# Designing a minibinder against a GreA/GreB C-terminal domain protein

The target is a transcription elongation factor GreA/GreB C-terminal domain-containing protein from Candidatus Wildermuthbacteria.

Target sequence: MEKVDNYTQNQSPVVDIGVKIEIEVNGEPQIWEIVGPGKSDILNGKISCTAPLIQCLLGRKRGEVVDSRIVGRSIKVTIRDILFSSGNMD

Starting binder: SEEERREAFDRLLEEIYRELKRRFEEYRKRNPGRDDPQTREIARLFKKIEKAKDRRERRRLIIKLIAVPN

Folding the sequences together gives this model.
């Protein structure tokens, strides 16, 4: 009963298309807005949901730590916060 | 120390950057003339990294590079 799953996705933010995530990559802060395929704008922080690193984060919640492998190297990503994007519709 | 961790991370990022750049250059060689938006965006990011003003900006940009679909 204390499990949080599908019931809390709409009420508790999870990493998904349409949110901004505040993360740390090996301690370095980043702010990414997750967008749909073909809508990326990497220099402005809009990252496609199809990116391998984002795929590892989908469905995760604030506070989770994810180890990802990039070109054979381990990169630690900490999800600091998940915010709904106010400009997502635009 | 914190400086040692930062230097180790910078070394890690440079290794990743070098490999991603190698892979992208191979991709461009095998796909000459490809001019889709994603390829242009990745090329622009590599150019920004090479022109970064300091190590903090370079680090920030390389982290964005690792978020790119490969």
């Amino acid at each position: 009963m204390e499990k949080v799953d599908n019931y809390t996705q709409n009420q508790s933010p999870v990493v998904d298309i349409g949110v901004k995530i505040e993360i740390e990559v090996n301690g370095e802060p980043q702010i990414w807005e997750i967008v749909g395929p073909g809508k990326s704008d990497i220099l402005n922080g809009k990252i496609s949901c199809t990116a391998p690193l984002i795929q590892c984060l989908l469905g995760r919640k604030r506070g989770e730590v994810v180890d990802s492998r990039i070109v054979g190297r381990s990169i630690k990503v900490t999800i600091r916060d998940i915010l709904f994007s106010s400009g997502n519709m635009d | 120390s914190e400086e040692e961790r930062r230097e180790a991370f910078d070394r890690l990022l440079e290794e990743i950057y070098r490999e991603l750049k190698r892979r992208f250059e191979e991709y461009r060689k095998r796909n000459p003339g490809r001019d889709d938006p994603q390829t242009r965006e990745i090329a622009r990011l590599f150019k920004k990294i090479e022109k970064a003003k300091d190590r903090r900006e370079r680090r920030r940009l390389i982290i964005k590079l690792i978020a790119v679909p490969n």

All structures and binding outcomes here come from computation, not measurement.

## Round 1

Glu15Asp + Gln38Glu + Lys48Arg gives a better predicted binder, which becomes the working design. On the binder's first helix, the shorter Asp15 keeps the salt bridge to the target's Arg73. On the second, Arg48 rests against the target's Leu43 as lysine did, and position 38 still makes no lasting contact. Nothing here reveals which mutation helps.

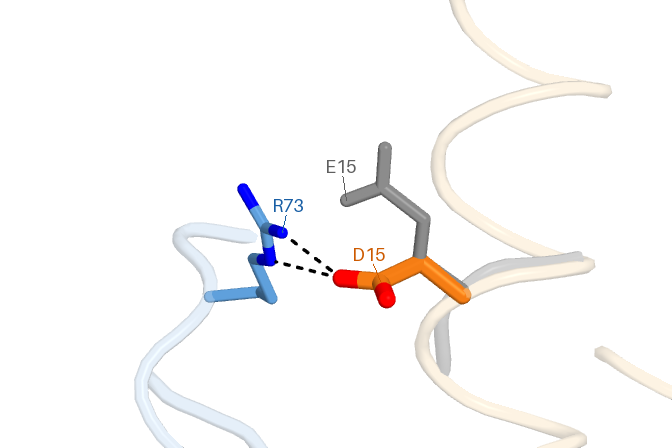
Glu15Asp beside the target's Arg73, with the old side chain gray, the new one orange and target residues blue. Each close-up shows one of several predicted models, with close polar atoms joined by dashes; the text goes by what most predictions agree on, which may be fewer bonds.

## Round 2

With Asp15Ala + Leu20Glu + Leu45Ile, the modelled interface deteriorates sharply. Ile45 sits more snugly against the target's Ile42 and Leu43, but Ala15 cannot pair with its Arg73, and the charged Glu20 gives up leucine's hydrophobic contact with its Val71. Either loss could be responsible.

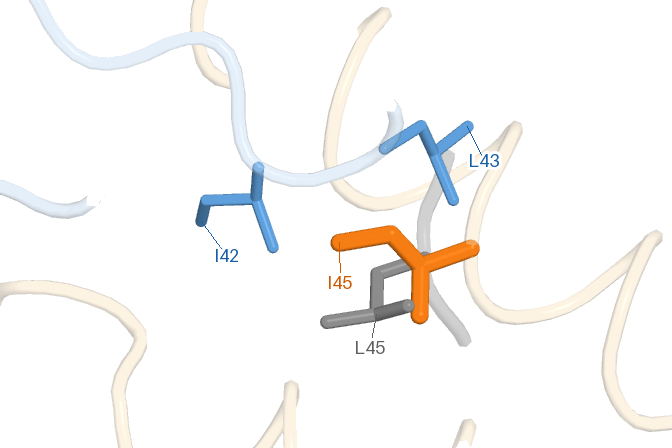
Leu45Ile with the target's Ile42 and Leu43.

## Round 3

Glu19Ile is predicted to bind much worse. Isoleucine touches the target's Val71, just as glutamate did. Elsewhere, the binder's Arg23 loses Val71, while its Arg48 and Lys64 let go of the target's Leu43. The local contacts don't explain this, but a greasier side chain beside a hydrophobic residue is no guaranteed gain.

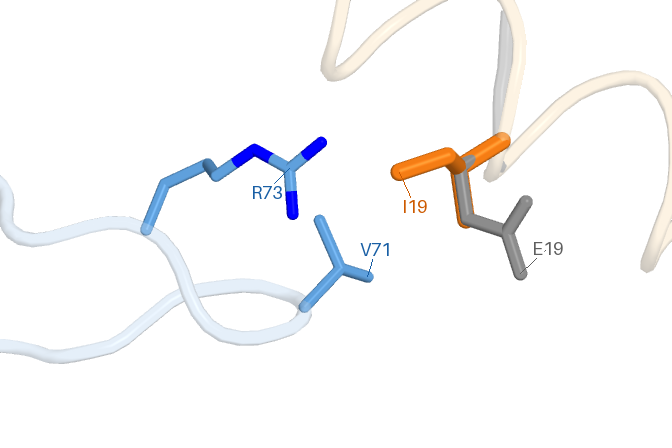
Glu19Ile with the target's Val71 and Arg73.

## Round 4

Glu19Tyr + Arg59Lys + Asn70Asp makes a far poorer predicted binder, with no reliable placement on the target. Previously, Glu19 lay against the target's Val71, Arg59 on the third helix paired with its Glu28, and the terminal Asn70 grazed its Pro52. The previous round makes position 19 a suspect, without proving it.

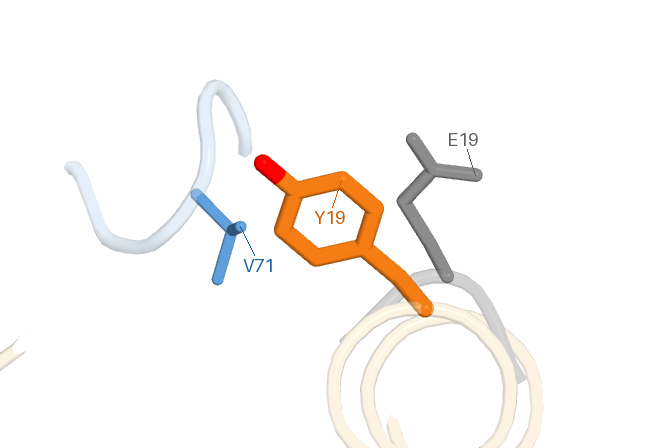
Glu19Tyr next to the target's Val71.

## Round 5

Asp15Gly weakens predicted binding considerably. Glycine only brushes the target's Arg73, so the salt bridge disappears, and contacts around the target's Leu43 go too. Glycine can also destabilize a helix, but since alanine lost the same bridge in round 2, the missing negative charge is a likely cause.

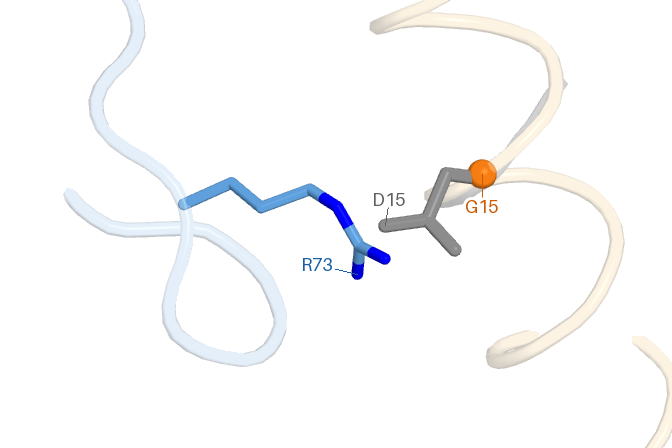
Asp15Gly beside the target's Arg73.

## Round 6

Arg23Asn + Glu41His + Ile63Tyr is predicted to bind far worse, and its position on the target becomes uncertain. Arg23 had reached the target's Val71, Glu41 had hydrogen-bonded to its Ser40–Ile42 loop, and Ile63 had nestled against its Val25, Glu28 and Gln30. Tyrosine may be too bulky there, though all three sites changed together.

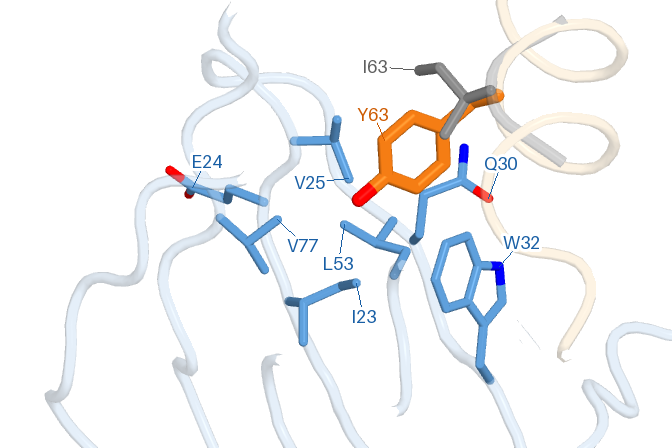
Ile63Tyr, overlaid on the earlier pose, with the target's Ile23, Glu24, Val25, Gln30, Trp32, Leu53 and Val77.

## Round 7

With Ile62Leu, the modelled interface improves, and the mutation joins the working design. Neither side chain at this third-helix position makes steady contact with the target, yet the binder's Arg6 now leans on the target's Glu28. The effect is presumably indirect, perhaps through the way the helices settle together.

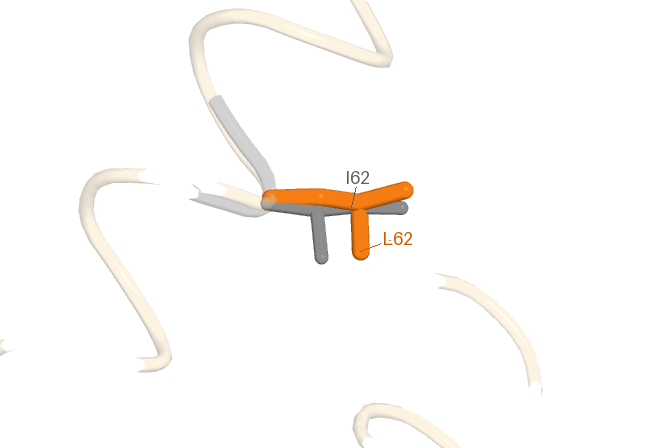
Ile62Leu, with no target residue near enough to draw.

## Round 8

Lys29Arg + Arg60Lys + Val68Gly yields a much poorer predicted binder. Position 29 stays off the interface, and position 60 still only skims the target's Gln30. The likeliest culprit is Gly68, which has no side chain to replace valine's hydrophobic contact with the target's Ile42.

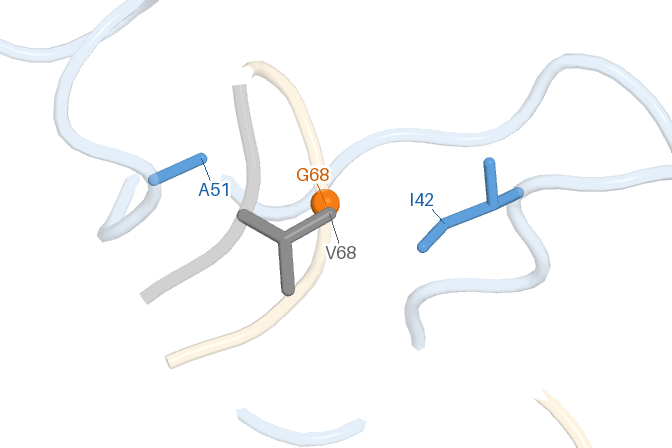
Val68Gly with the target's Ile42 and Ala51.

## Round 9

Arg5Lys + Leu20Phe + Glu41Phe causes a large drop in predicted binding. Lys5 loses arginine's hydrogen bond to the backbone of the target's Asn26 and its salt bridge to Glu28. Phe20 covers the target's Ile70 and Val71, and Phe41 its Ile42 and Leu43, but the ring at 41 cannot make glutamate's hydrogen bonds. The added hydrophobic contact apparently fails to repay these polar losses.

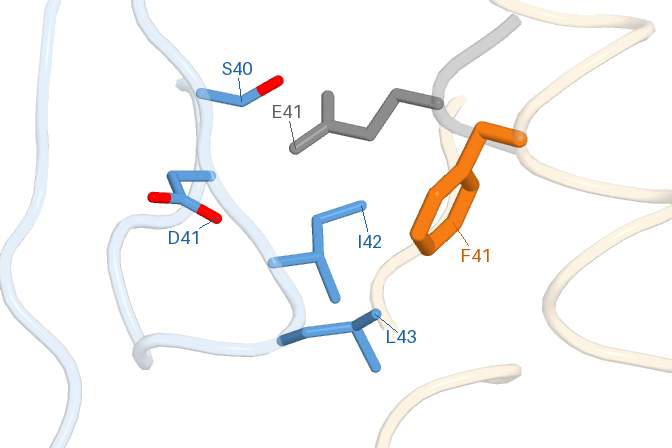
Glu41Phe with the target's Ser40, Asp41, Ile42 and Leu43.

## Round 10

The modelled interface deteriorates markedly with Ile16Thr + Leu45Val + Ile63Ala. Thr16 touches the target's Ile70 and Val71 but no longer its Arg73 and Ile75. Ala63 hydrogen-bonds through its backbone to the target's Gln30 and loses isoleucine's packing. Val45 gains contact with the target's Ile42 and Leu43, but shrinking both isoleucines probably costs more.

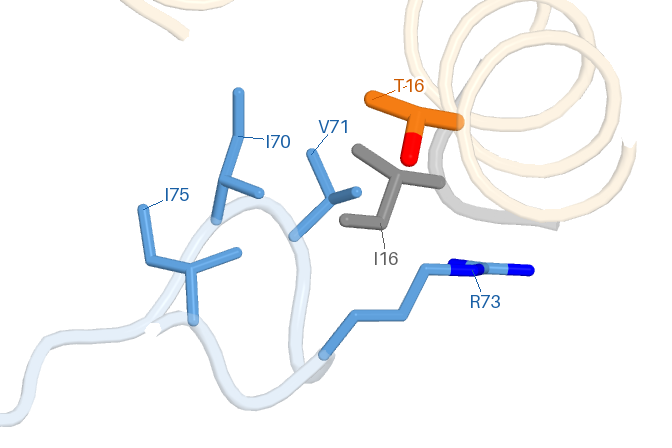
Ile16Thr with the target's Ile70, Val71, Arg73 and Ile75.

## Round 11

Arg5Lys + Ile16Lys + Glu41Asp is predicted to bind much worse. Lys5 again loses its hold on the target's Asn26–Glu28 stretch. Lys16 brings a positive charge to a largely hydrophobic patch near the target's Arg73 and only grazes Val71. The binder's Asp41 still hydrogen-bonds to the loop, but remains close to the target's like-charged Asp41.

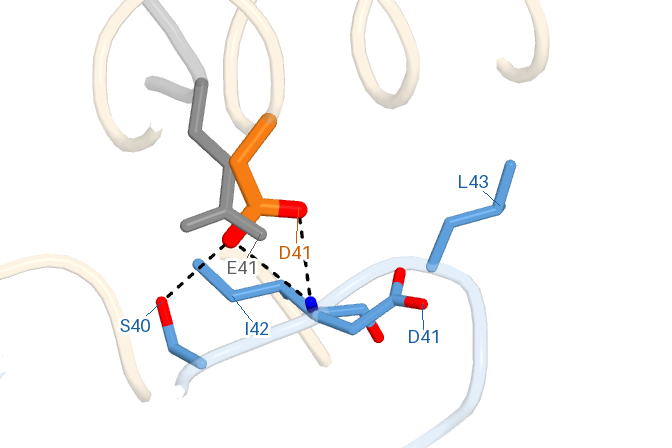
Glu41Asp with the target's Ser40, Asp41, Ile42 and Leu43.

## Round 12

Ile63Val is a poorer predicted binder. One carbon smaller, valine still meets the target's Glu28 and Gln30 but no longer reaches Val25, and the binder's Arg6 comes away from Glu28. Despite a backbone hydrogen bond to Gln30, this site seems to need isoleucine's reach.

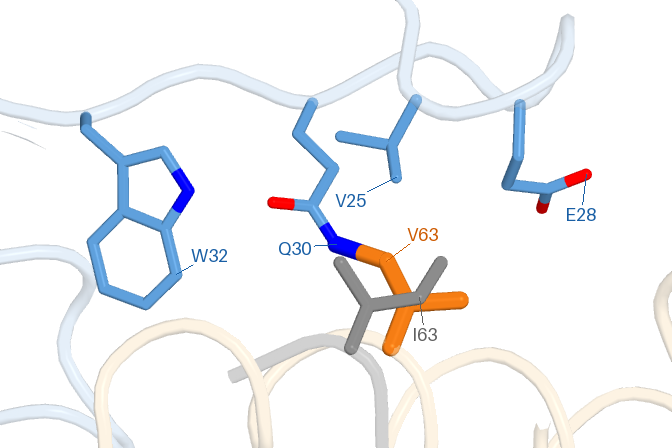
Ile63Val with the target's Val25, Glu28, Gln30 and Trp32.

## Round 13

With Ile16Phe + Arg59Tyr + Val68Ile, predicted binding falls steeply. Phe16 keeps the target's Val71 but loses Arg73 and Ile75. Tyr59 lies against the target's Glu28 without offering a positive charge, and Ile68 scarcely meets its Ile42. The larger hydrophobic residues make less contact, suggesting that shape matters more than bulk.

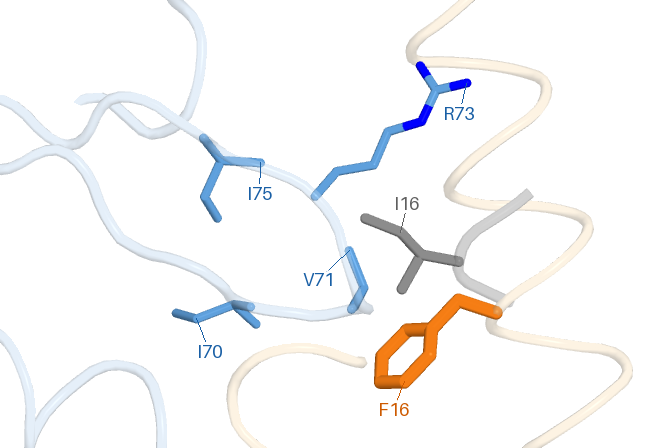
Ile16Phe with the target's Ile70, Val71, Arg73 and Ile75.

## Round 14

Arg23Lys leaves predicted binding about the same and is not kept. Lysine makes only glancing contact with the target's Val71, while the binder's Ala67 gains a backbone hydrogen bond with the target's Leu53. Either the changes offset each other or neither matters much.

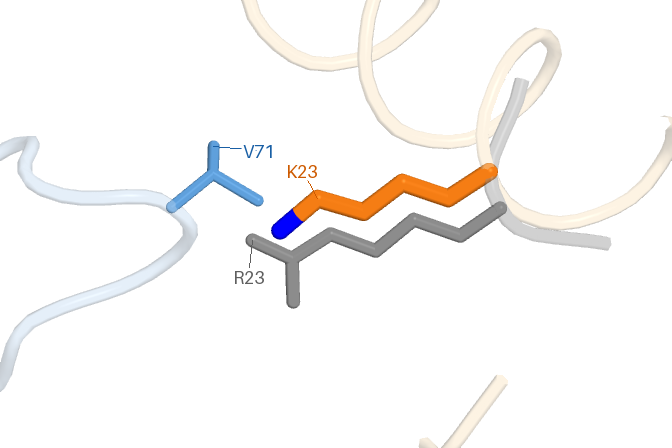
Arg23Lys beside the target's Val71.

## Round 15

Glu41Gln + Arg44Asn + Ile66Ala is predicted to bind better and becomes the working design. Gln41 still hydrogen-bonds to the target's Ser40 and Ile42, without placing a negative charge beside its Asp41. Position 44 makes no steady contact before or after. Ala66 gives up most of isoleucine's contact with the target's Ile70 and Ile75, and the Ala67 backbone bond reappears. Relieved repulsion is a plausible explanation, though Glu41Gln is not tested alone.

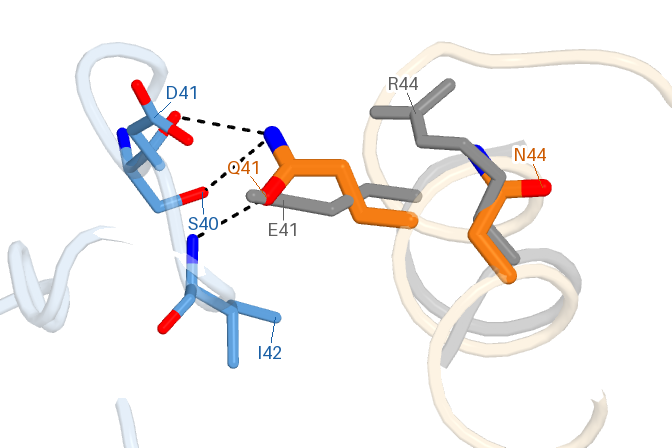
Glu41Gln and Arg44Asn with the target's Ser40, Asp41 and Ile42.

## Round 16

Ile63Asp + Ala66Val + Asn70Trp is a far poorer predicted binder, without a dependable pose. Ala66 and Asn70 had only brushed the target, whereas Ile63 had lain against its Val25, Glu28, Gln30 and Trp32. Putting an acid among hydrophobic residues and beside another acid is the most likely problem.

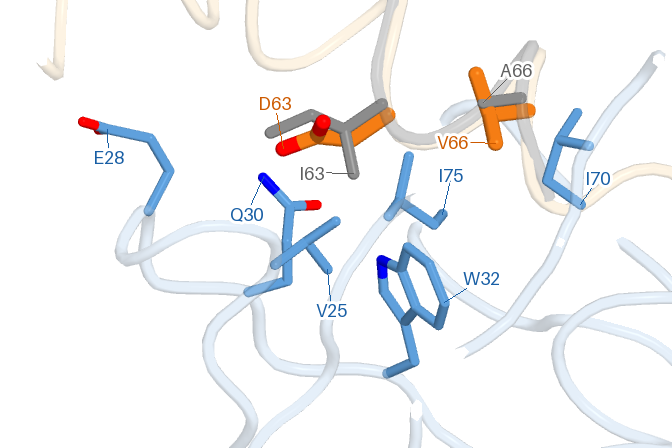
Ile63Asp and Ala66Val, overlaid on the earlier pose, with the target's Val25, Glu28, Gln30, Trp32, Ile70 and Ile75.

## Round 17

With Phe9Asp + Glu19Val + Ala66Glu, the modelled interface deteriorates severely, leaving no trustworthy binding position. Phe9 had covered the target's Val25, Asn26 and Glu28, where aspartate offers little hydrophobic surface and may be repelled. Losing Glu19 beside the target's Val71, or adding a charge near its Ile70, could also contribute.

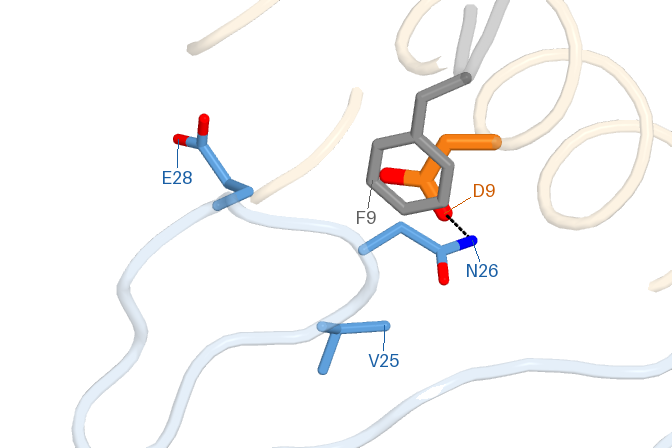
Phe9Asp with the target's Val25, Asn26 and Glu28.

## What this target wants from a binder

The best design comes from round 15 and carries Glu15Asp + Gln38Glu + Glu41Gln + Arg44Asn + Lys48Arg + Ile62Leu + Ile66Ala. It is predicted to bind far better than the starting design, with a confidently modelled interface.

Final binder: SEEERREAFDRLLEDIYRELKRRFEEYRKRNPGRDDPETRQIANLFKRIEKAKDRRERRRLLIKLAAVPN

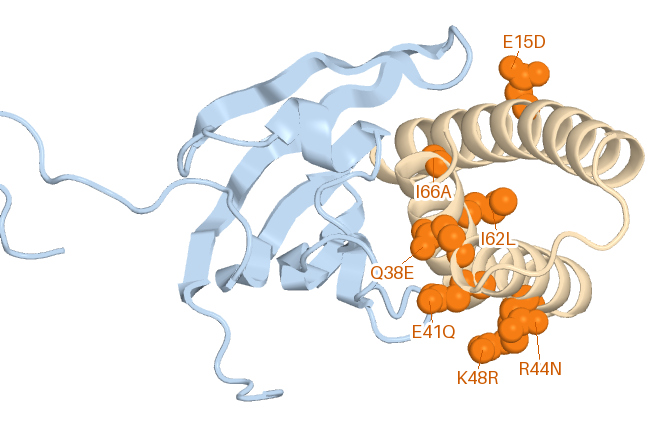
The final complex, with the target pale blue, the binder pale orange and side chains that differ from the start as orange spheres.

The predictions favor well-fitted hydrophobic side chains: the binder's Phe9 and Ile63 on the target's Val25 face, Ile16 and Leu20 around its Val71, and Val68 against its Ile42. Ile63 has the most direct support, since even valine falls short. The others were only changed in combination.

Around these, the predictions favor an acid at binder position 15 for the target's Arg73, and arginines at 5, 6 and 59 near its Glu28. Position 41 appears best served by a neutral hydrogen-bonding side chain such as glutamine. Glu19 is worth keeping, as is Leu62, although it has no steady target contact.

The changes to avoid, by these predictions, are shrinking or adding charge at positions 9, 16 and 63, removing the acid at 15, and swapping polar residues at 19 or 41 for hydrophobic ones.